The target is a Knr4/Smi1-like domain-containing protein from Streptomyces silvensis, or possibly one domain of it. Its site spans helices, strands and loops, mixing many acidic side chains with arginines and hydrophobic patches.

Target sequence: MTGHQDLELDIDWGVVQGQLGALLPGDFKRLCEAFGEGEFSAYLYVHSTRGGDRLDVVEELNDLRATLATMLNRERAYEPYHLFEPGRGGLIPWARAVEEGVEFFWLAGDDDPAEWPVLARKDPAEEWHSFAMGVPEFIYHMLTDADFSPFGITELFPEPSYEMY

Starting minibinder, 86 residues: MSKKKRKKKRKIKRINKLFQKLMELKEENSDDDDDEEEELLNWMIARIKHDLKFFINILKKISDDDDDDGEEIKQFEKQLKEIEKQ

Computed backbone of the complex, before any changes:
């Protein structure tokens, strides 16, 4: 699809998942191990890693929490959802657009992480969209499917690519 | 021109646009008594600060130690830190 040759990054998922307070979907782990840090189609930055015991998912979640802590009505920021808390569930960020303010999440619950839907909205004032699919499948449709509304990017970025940082 | 240099230029341009937007919003967020408008503006400001931090970190990730961008990155970090004191 993108011409990228897969890496075989060594990632300490035990440490990372301990830092997060949740297990992560297996397909996402394979994606991180294969692609490292970079951009899909000059548009999508996945909160991945260069290996080892760090994952940008954890860092981004902590950064979002810190941003919310500065707000008076923080519960409205992601309404009707909330950022992930161990034991409660919630939104876990896995990617964002680098050309606009779109953020991509899982809605983590008590379920097997493989069952978590992908959630996103085009703008904080717009409705949330939910997708019953894993992250690699979501990315595939975003990059290649002209009918993948509203998150398809083929009109602006018709050639799927990946560029590692 | 290398692809790496073009990616850096785009990120720098994005960071500067975000700083400009942030300054415009802070001017609009004068001491207004409308709590709902102030709340929306404060949320937008907090989002832009988060985005600035994100893009500065990305720029750092794509920059080598030898790149000329080291001083520019330090200036961006200083500017964000000054704004956060307000």
């Amino acid at each position: 699809m993108t011409g990228h040759q897969d890496l075989e990054l060594d990632i300490d998922w035990g440490v990372v998942q301990g830092q997060l307070g949740a297990l992560l979907p297996g397909d996402f782990k394979r994606l991180c191990e294969a692609f490292g840090e970079g951009e899909f189609s000059a548009y999508l930055y996945v909160h991945s890693t260069r290996g080892g015991d760090r994952l940008d998912v954890v860092e981004e979640l902590n950064d979002l929490r810190a941003t919310l802590a500065t707000m008076l009505n923080r519960e409205r920021a992601y309404e009707p959802y909330h950022l992930f808390e161990p034991g409660r569930g919630g939104l876990i960020p896995w990617a964002r657009a680098v050309e606009e303010g779109v953020e991509f999440f899982w809605l983590a619950g008590d379920d097997d992480p493989a069952e978590w839907p992908v959630l996103a909205r085009k703008d904080p004032a717009e409705e949330w969209h939910s997708f019953a699919m894993g992250v690699p499948e979501f990315i595939y449709h975003m990059l290649t499917d002209a009918d993948f509304s509203p998150f398809g990017i083929t009109e602006l970025f018709p050639e799927p690519s990946y560029e590692m940082y | 021109m290398s692809k790496k240099k073009r990616k850096k230029k785009r990120k720098i341009k994005r960071i500067n646009k975000l700083f400009q937007k942030l300054m415009e919003l802070k001017e609009e967020n004068s001491d207004d008594d409308d709590d709902e408008e102030e709340e929306l503006l404060n949320w937008m400001i907090a989002r832009i600060k988060h985005d600035l931090k994100f893009f500065i970190n990305i720029l750092k990730k794509i920059s080598d130690d030898d790149d000329d961008d080291g001083e520019e990155i330090k200036q961006f970090e200083k500017q964000l830190k000054e704004i956060e004191k307000q």

Every structure and binding change here comes from computation on predicted interfaces, not from measurement. Each variant builds on the incumbent, the best design so far, and all substitutions are in the binder.

## Arg14 to His

Q: Arg14, in helix 1, grazes the target loop from Val98 to Glu100. Changing it to His would impair predicted recognition. True?

A: Not true; predicted recognition stays steady. His14 rests against target Glu99, apparently adding too little to displace the starting design.

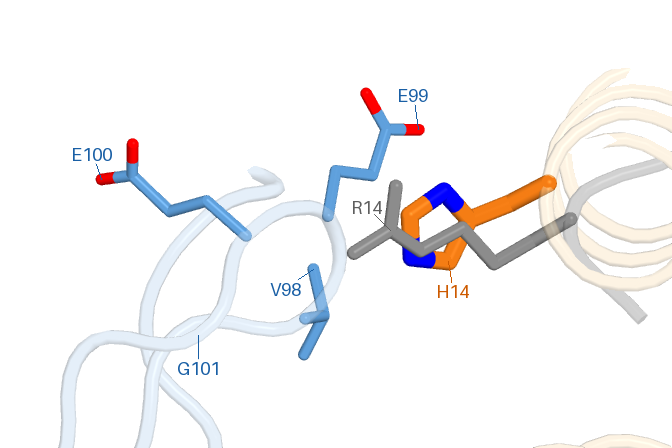
Arg14 to His beside target Val98 to Gly101, with the old side chain gray, the new one orange and target residues blue. Throughout, dashed lines are the polar contacts of just the one model drawn; a bond that most other predictions lack is treated as absent in the text.

## Ile62 to Val

Q: Ile62, in helix 2, leans on target Tyr165. Does Val improve predicted affinity?

A: No, it is steady, and Ile stays. Val62 has no stable contact, but the pose shifts and binder Lys11 reaches target Tyr165, which may compensate.

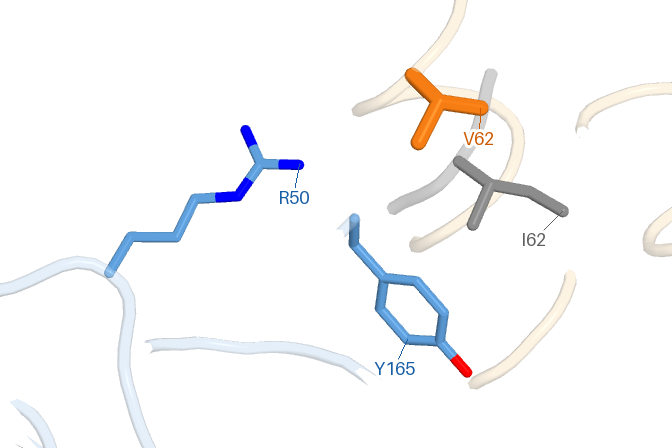
Ile62 to Val, with target Arg50 and Tyr165.

## Ala46 to Ile

Q: Ala46, in helix 2, skims target Thr67, Thr70 and Met71. How would Ile change modelled engagement?

A: It leaves modelled engagement about the same, so Ala stays. The larger side chain meets target Met71, seemingly for little gain.

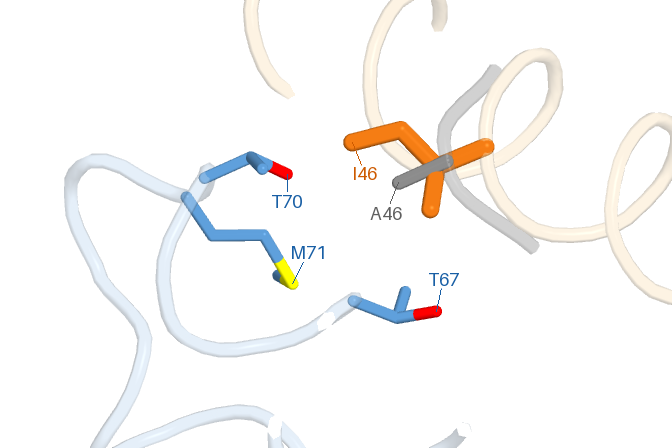
Ala46 to Ile, with target Thr67, Thr70 and Met71.

## Phe54 to Pro, Phe55 to Asp, Lys61 to Tyr

Q: In helix 2, Phe54 touches target Tyr45 and Arg96, and Phe55 touches target Val98. Lys61 forms salt bridges with target Glu37 and Asp56 and hydrogen bonds with Tyr45 and Arg50. Which way does predicted binding move with Pro54, Asp55 and Tyr61 together?

A: Sharply downward, and the variant is dropped. It cannot be placed reliably on the target. Proline may disrupt the helix while the other substitutions remove hydrophobic surface and positive charge, but their effects cannot be separated.

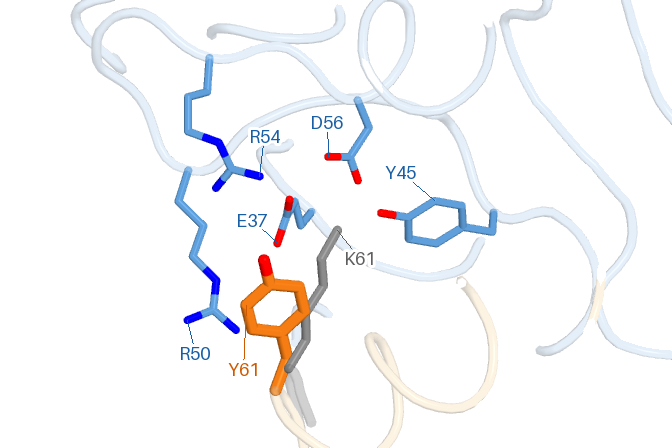
Lys61 to Tyr, with the variant laid onto the earlier design's pose beside target Glu37, Tyr45 and Asp56.

## Lys61 to Arg

Q: Lys61 pairs with target Glu37 and Asp56. Does the Arg variant retain less predicted affinity than the incumbent?

A: No, it retains about the same, and Lys stays. In a shifted pose, Arg61 keeps the Glu37 bridge but approaches the target's positive Arg50. New helix 1 contacts may offset the losses.

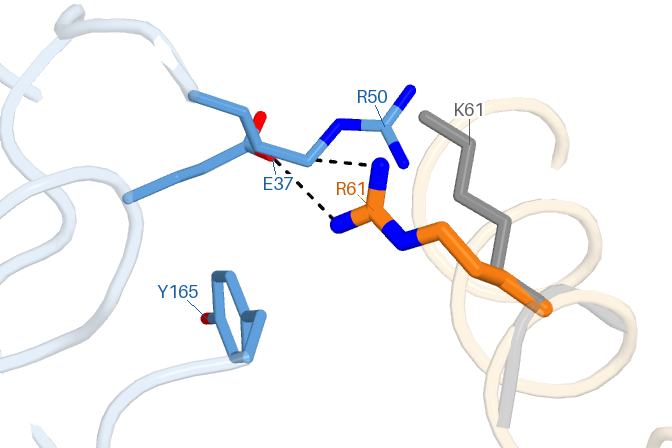
Lys61 to Arg, with the old binder laid onto the new pose beside target Glu37, Arg50 and Tyr165.

## Asn42 to Asp

Q: Asn42, in helix 2, makes no lasting target contact. Changing it to Asp would impair predicted recognition. True?

A: Not true; predicted recognition improves, and this becomes the incumbent. Asp42 sits against target Leu72 and hydrogen-bonds to its backbone, probably because a carboxylate accepts that bond better than an amide. Binder Lys7 also reaches target Tyr165, and binder His50 bonds to target Thr67.

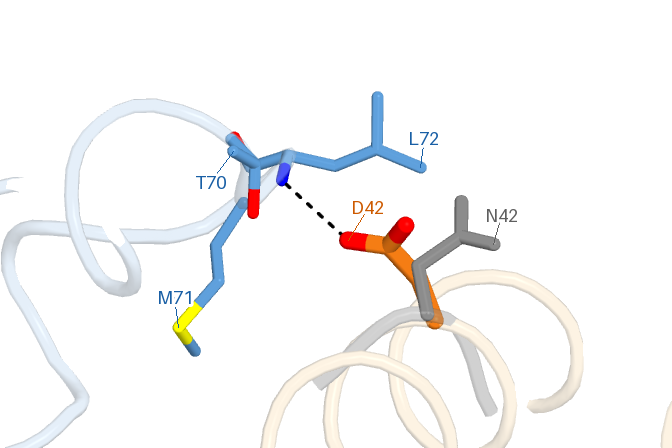
Asn42 to Asp, with target Thr70, Met71 and Leu72.

## Asp42 to Tyr

Q: Asp42 now holds the backbone of target Leu72. Could you tell me whether Tyr improves predicted affinity?

A: No, predicted affinity drops, so Asp stays. The contacts gained with Asp disappear, suggesting that a bulky ring cannot stand in for a short, charged acceptor.

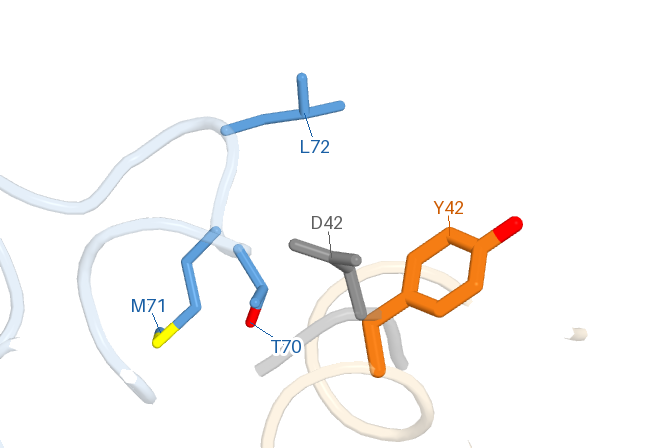
Asp42 to Tyr, with target Thr70, Met71 and Leu72.

## Trp43 to Met

Q: Trp43, in helix 2, lies against target Met71 and Pro124. How would Met change modelled engagement?

A: It strengthens modelled engagement and is carried forward. Met43 touches the same residues, while binder Lys7 loses target Tyr165, so contacts don't explain the gain. A flexible chain may simply fit better.

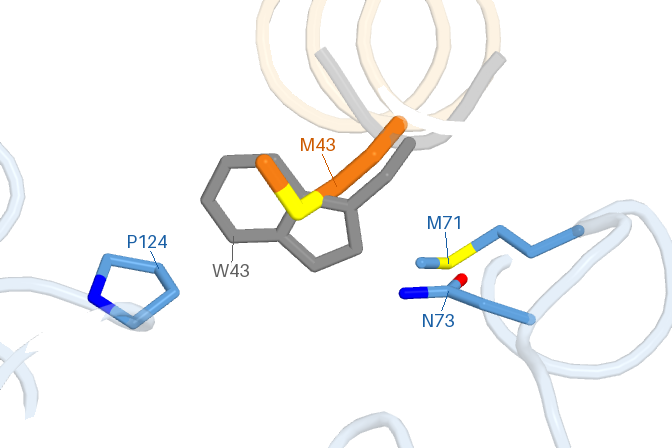
Trp43 to Met, with target Met71, Asn73 and Pro124.

## Glu39 to Asp

Q: Binder Glu39, in helix 2, forms a salt bridge with target Arg76. In which direction does Asp move predicted binding?

A: Downward, so Glu stays. Asp39 merely brushes target Leu72 and Asn73. One carbon shorter, it probably cannot reach the arginine.

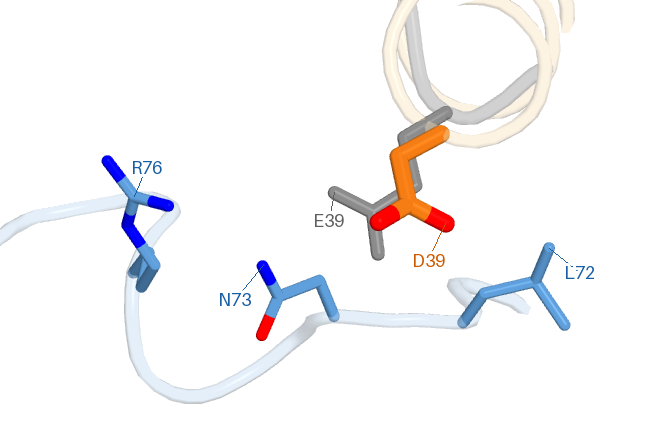
Glu39 to Asp, with target Leu72, Asn73 and Arg76.

## Glu38 to Asp, Phe55 to Asp, Lys61 to Gln

Q: Along helix 2, Glu38 touches target Leu72, Phe55 touches target Val98, and Lys61 bridges target Glu37 and Asp56. Does a variant with Asp38, Asp55 and Gln61 retain less predicted affinity?

A: Yes, far less, and it is discarded. Each new residue only skims the target. Lost packing and lost charge pairing are plausible causes, though no single substitution can be blamed.

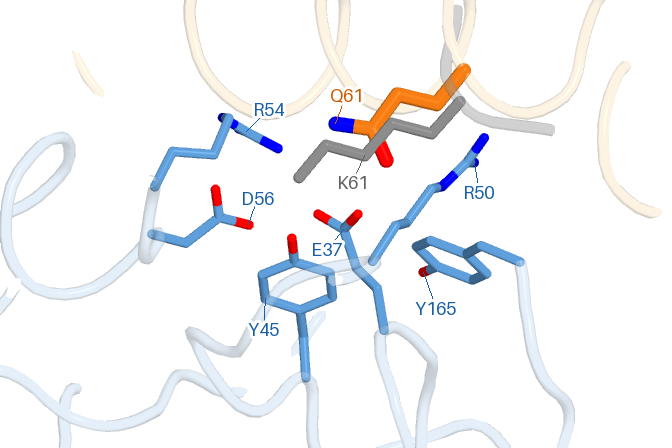
Lys61 to Gln, with target Glu37, Tyr45, Arg50, Asp56 and Tyr165.

## Lys61 to Arg, alongside Asp42 and Met43

Q: Lys61 now touches target Tyr165 as well as its polar partners. Changing it to Arg in this incumbent would impair predicted recognition. True?

A: True, predicted recognition suffers, and Lys stays. Arg61 keeps the salt bridges and hydrogen bonds but loses Tyr165. Since the same substitution is neutral in the starting design, its cost seems to depend on context.

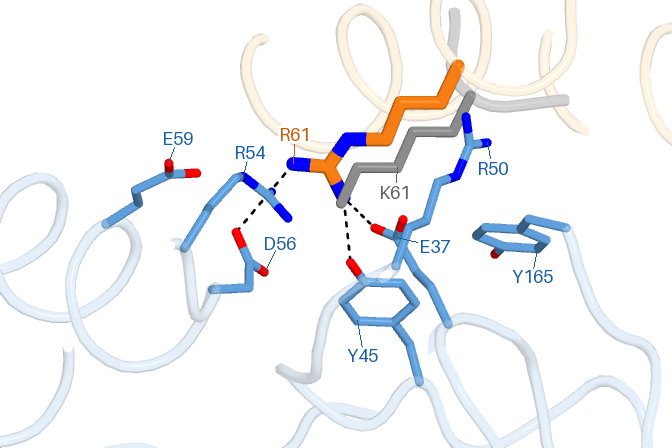
Lys61 to Arg, with target Glu37, Tyr45, Asp56 and Tyr165.

## Ile62 to Thr

Q: Ile62 still rests on target Tyr165. Does Thr improve predicted affinity?

A: No, it drops, and Ile stays. Thr62 keeps the contact, but binder Lys11 loses its salt bridge to target Glu39. As Val is tolerated in the starting design, polarity may matter more than size here.

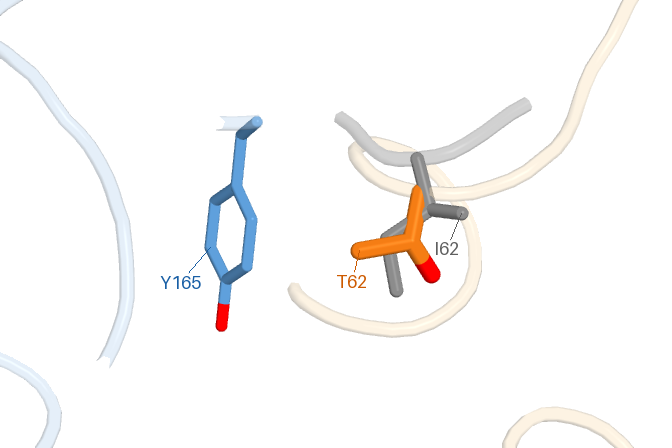
Ile62 to Thr, with target Tyr165.

## His50 to Trp

Q: His50, in helix 2, hydrogen-bonds to target Glu60 and touches Asp63 and Leu64 on the same target helix. How would Trp change modelled engagement?

A: It weakens modelled engagement, so His stays. Trp50 keeps the Glu60 bond and extends to target Arg96, Gly101 and Glu103. Its bulk may disturb other pairings, since binder Arg47 and Lys11 lose their salt bridges.

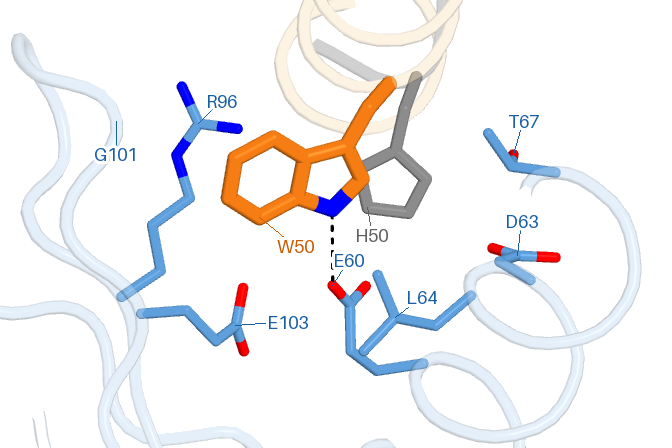
His50 to Trp, with target Glu60, Leu64, Arg96 and Glu103.

## Arg10 to Tyr

Q: Arg10, in helix 1, hardly reaches target Glu99. Which way does Tyr move predicted binding?

A: Neither way, and Arg stays. Tyr10 settles against Glu99, but binder Arg47 loses its bridge to target Glu103, perhaps cancelling any benefit.

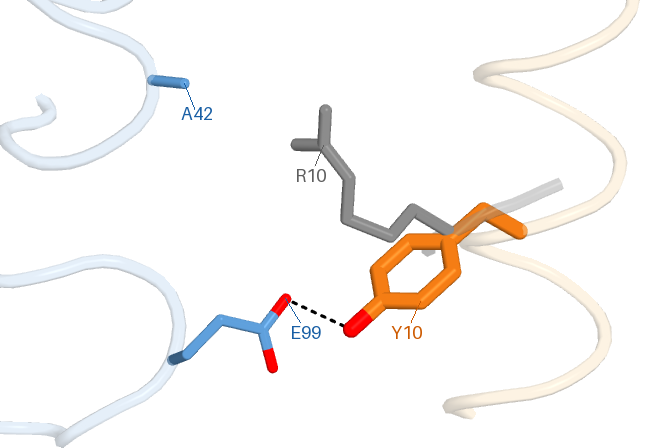
Arg10 to Tyr, with target Ala42 and Glu99.

## Lys7 to Met, Arg14 to Tyr, Arg47 to Phe

Q: In helix 1, Lys7 pairs with target Glu163 and Arg14 grazes the target's Glu99 loop. In helix 2, Arg47 contacts target Gly101, Glu103 and Pro124. Does a variant with Met7, Tyr14 and Phe47 retain less predicted affinity?

A: No, it holds more and becomes the incumbent. Met7 lies against target Glu39, Glu163 and Tyr165. Tyr14 covers target Glu99 and Glu100, hydrogen-bonding to the latter's backbone. Phe47 nestles among target Thr67, Leu68, Met71, Tyr78 and Pro124. Broader packing probably outweighs the lost salt bridges, though the credit belongs to the set.

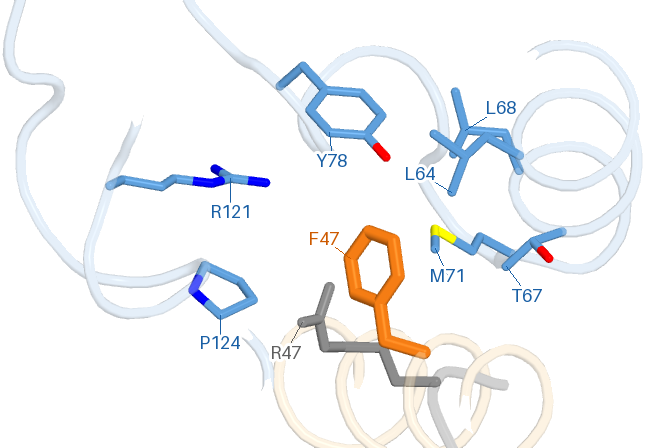
Arg47 to Phe, with target Thr67, Leu68, Met71, Tyr78 and Pro124.

## Lys3 to Val

Q: Lys3, in helix 1, touches target Glu163. Changing it to Val would impair predicted recognition. True?

A: Not true; predicted recognition holds steady, and Lys stays. Val3 makes the same contact, suggesting that charge matters little here.

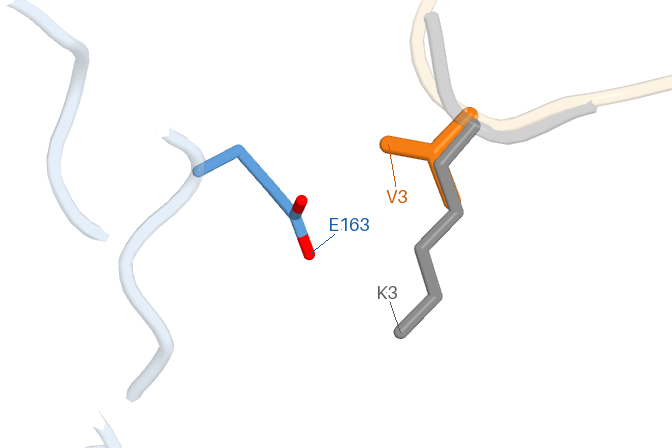
Lys3 to Val, with target Glu163.

## What the predictions favor

The best design carries Lys7 to Met, Arg14 to Tyr, Asn42 to Asp, Trp43 to Met and Arg47 to Phe. It is predicted to bind far better than the start, with a confidently modelled interface.

Its sequence: MSKKKRMKKRKIKYINKLFQKLMELKEENSDDDDDEEEELLDMMIAFIKHDLKFFINILKKISDDDDDDGEEIKQFEKQLKEIEKQ

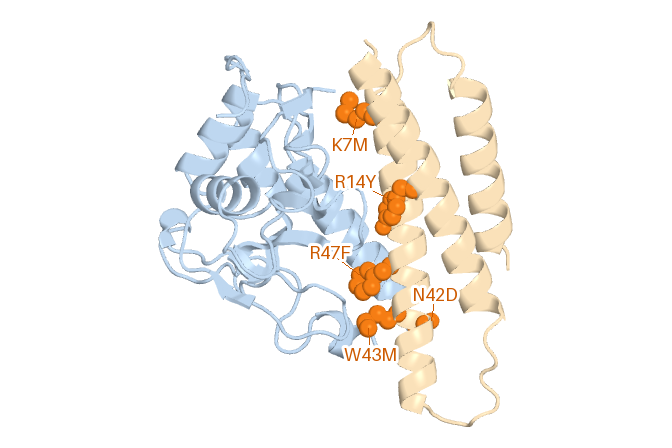
The final complex, with the target pale blue, the binder pale orange and side chains that differ from the start as orange spheres.

Helix 2 carries most of the interface. Near the target's Leu72 loop, the predictions favor a long acid at binder position 39 and a short one at 42, with Met43 on the neighbouring hydrophobic patch. Further along the binder, they favor keeping His50, the aromatic Phe54 and Phe55, a lysine at 61 facing target Glu37 and Asp56, and a hydrophobic residue at 62. Met7, Tyr14 and Phe47 are favored as a group, while the lone substitutions at 3, 10, 14 and 46 make little difference.

The predictions argue against shortening binder Glu39, placing bulky rings at 42 or 50, or making 62 polar. Above all, they disfavor combinations that remove a central phenylalanine together with the charge at 61.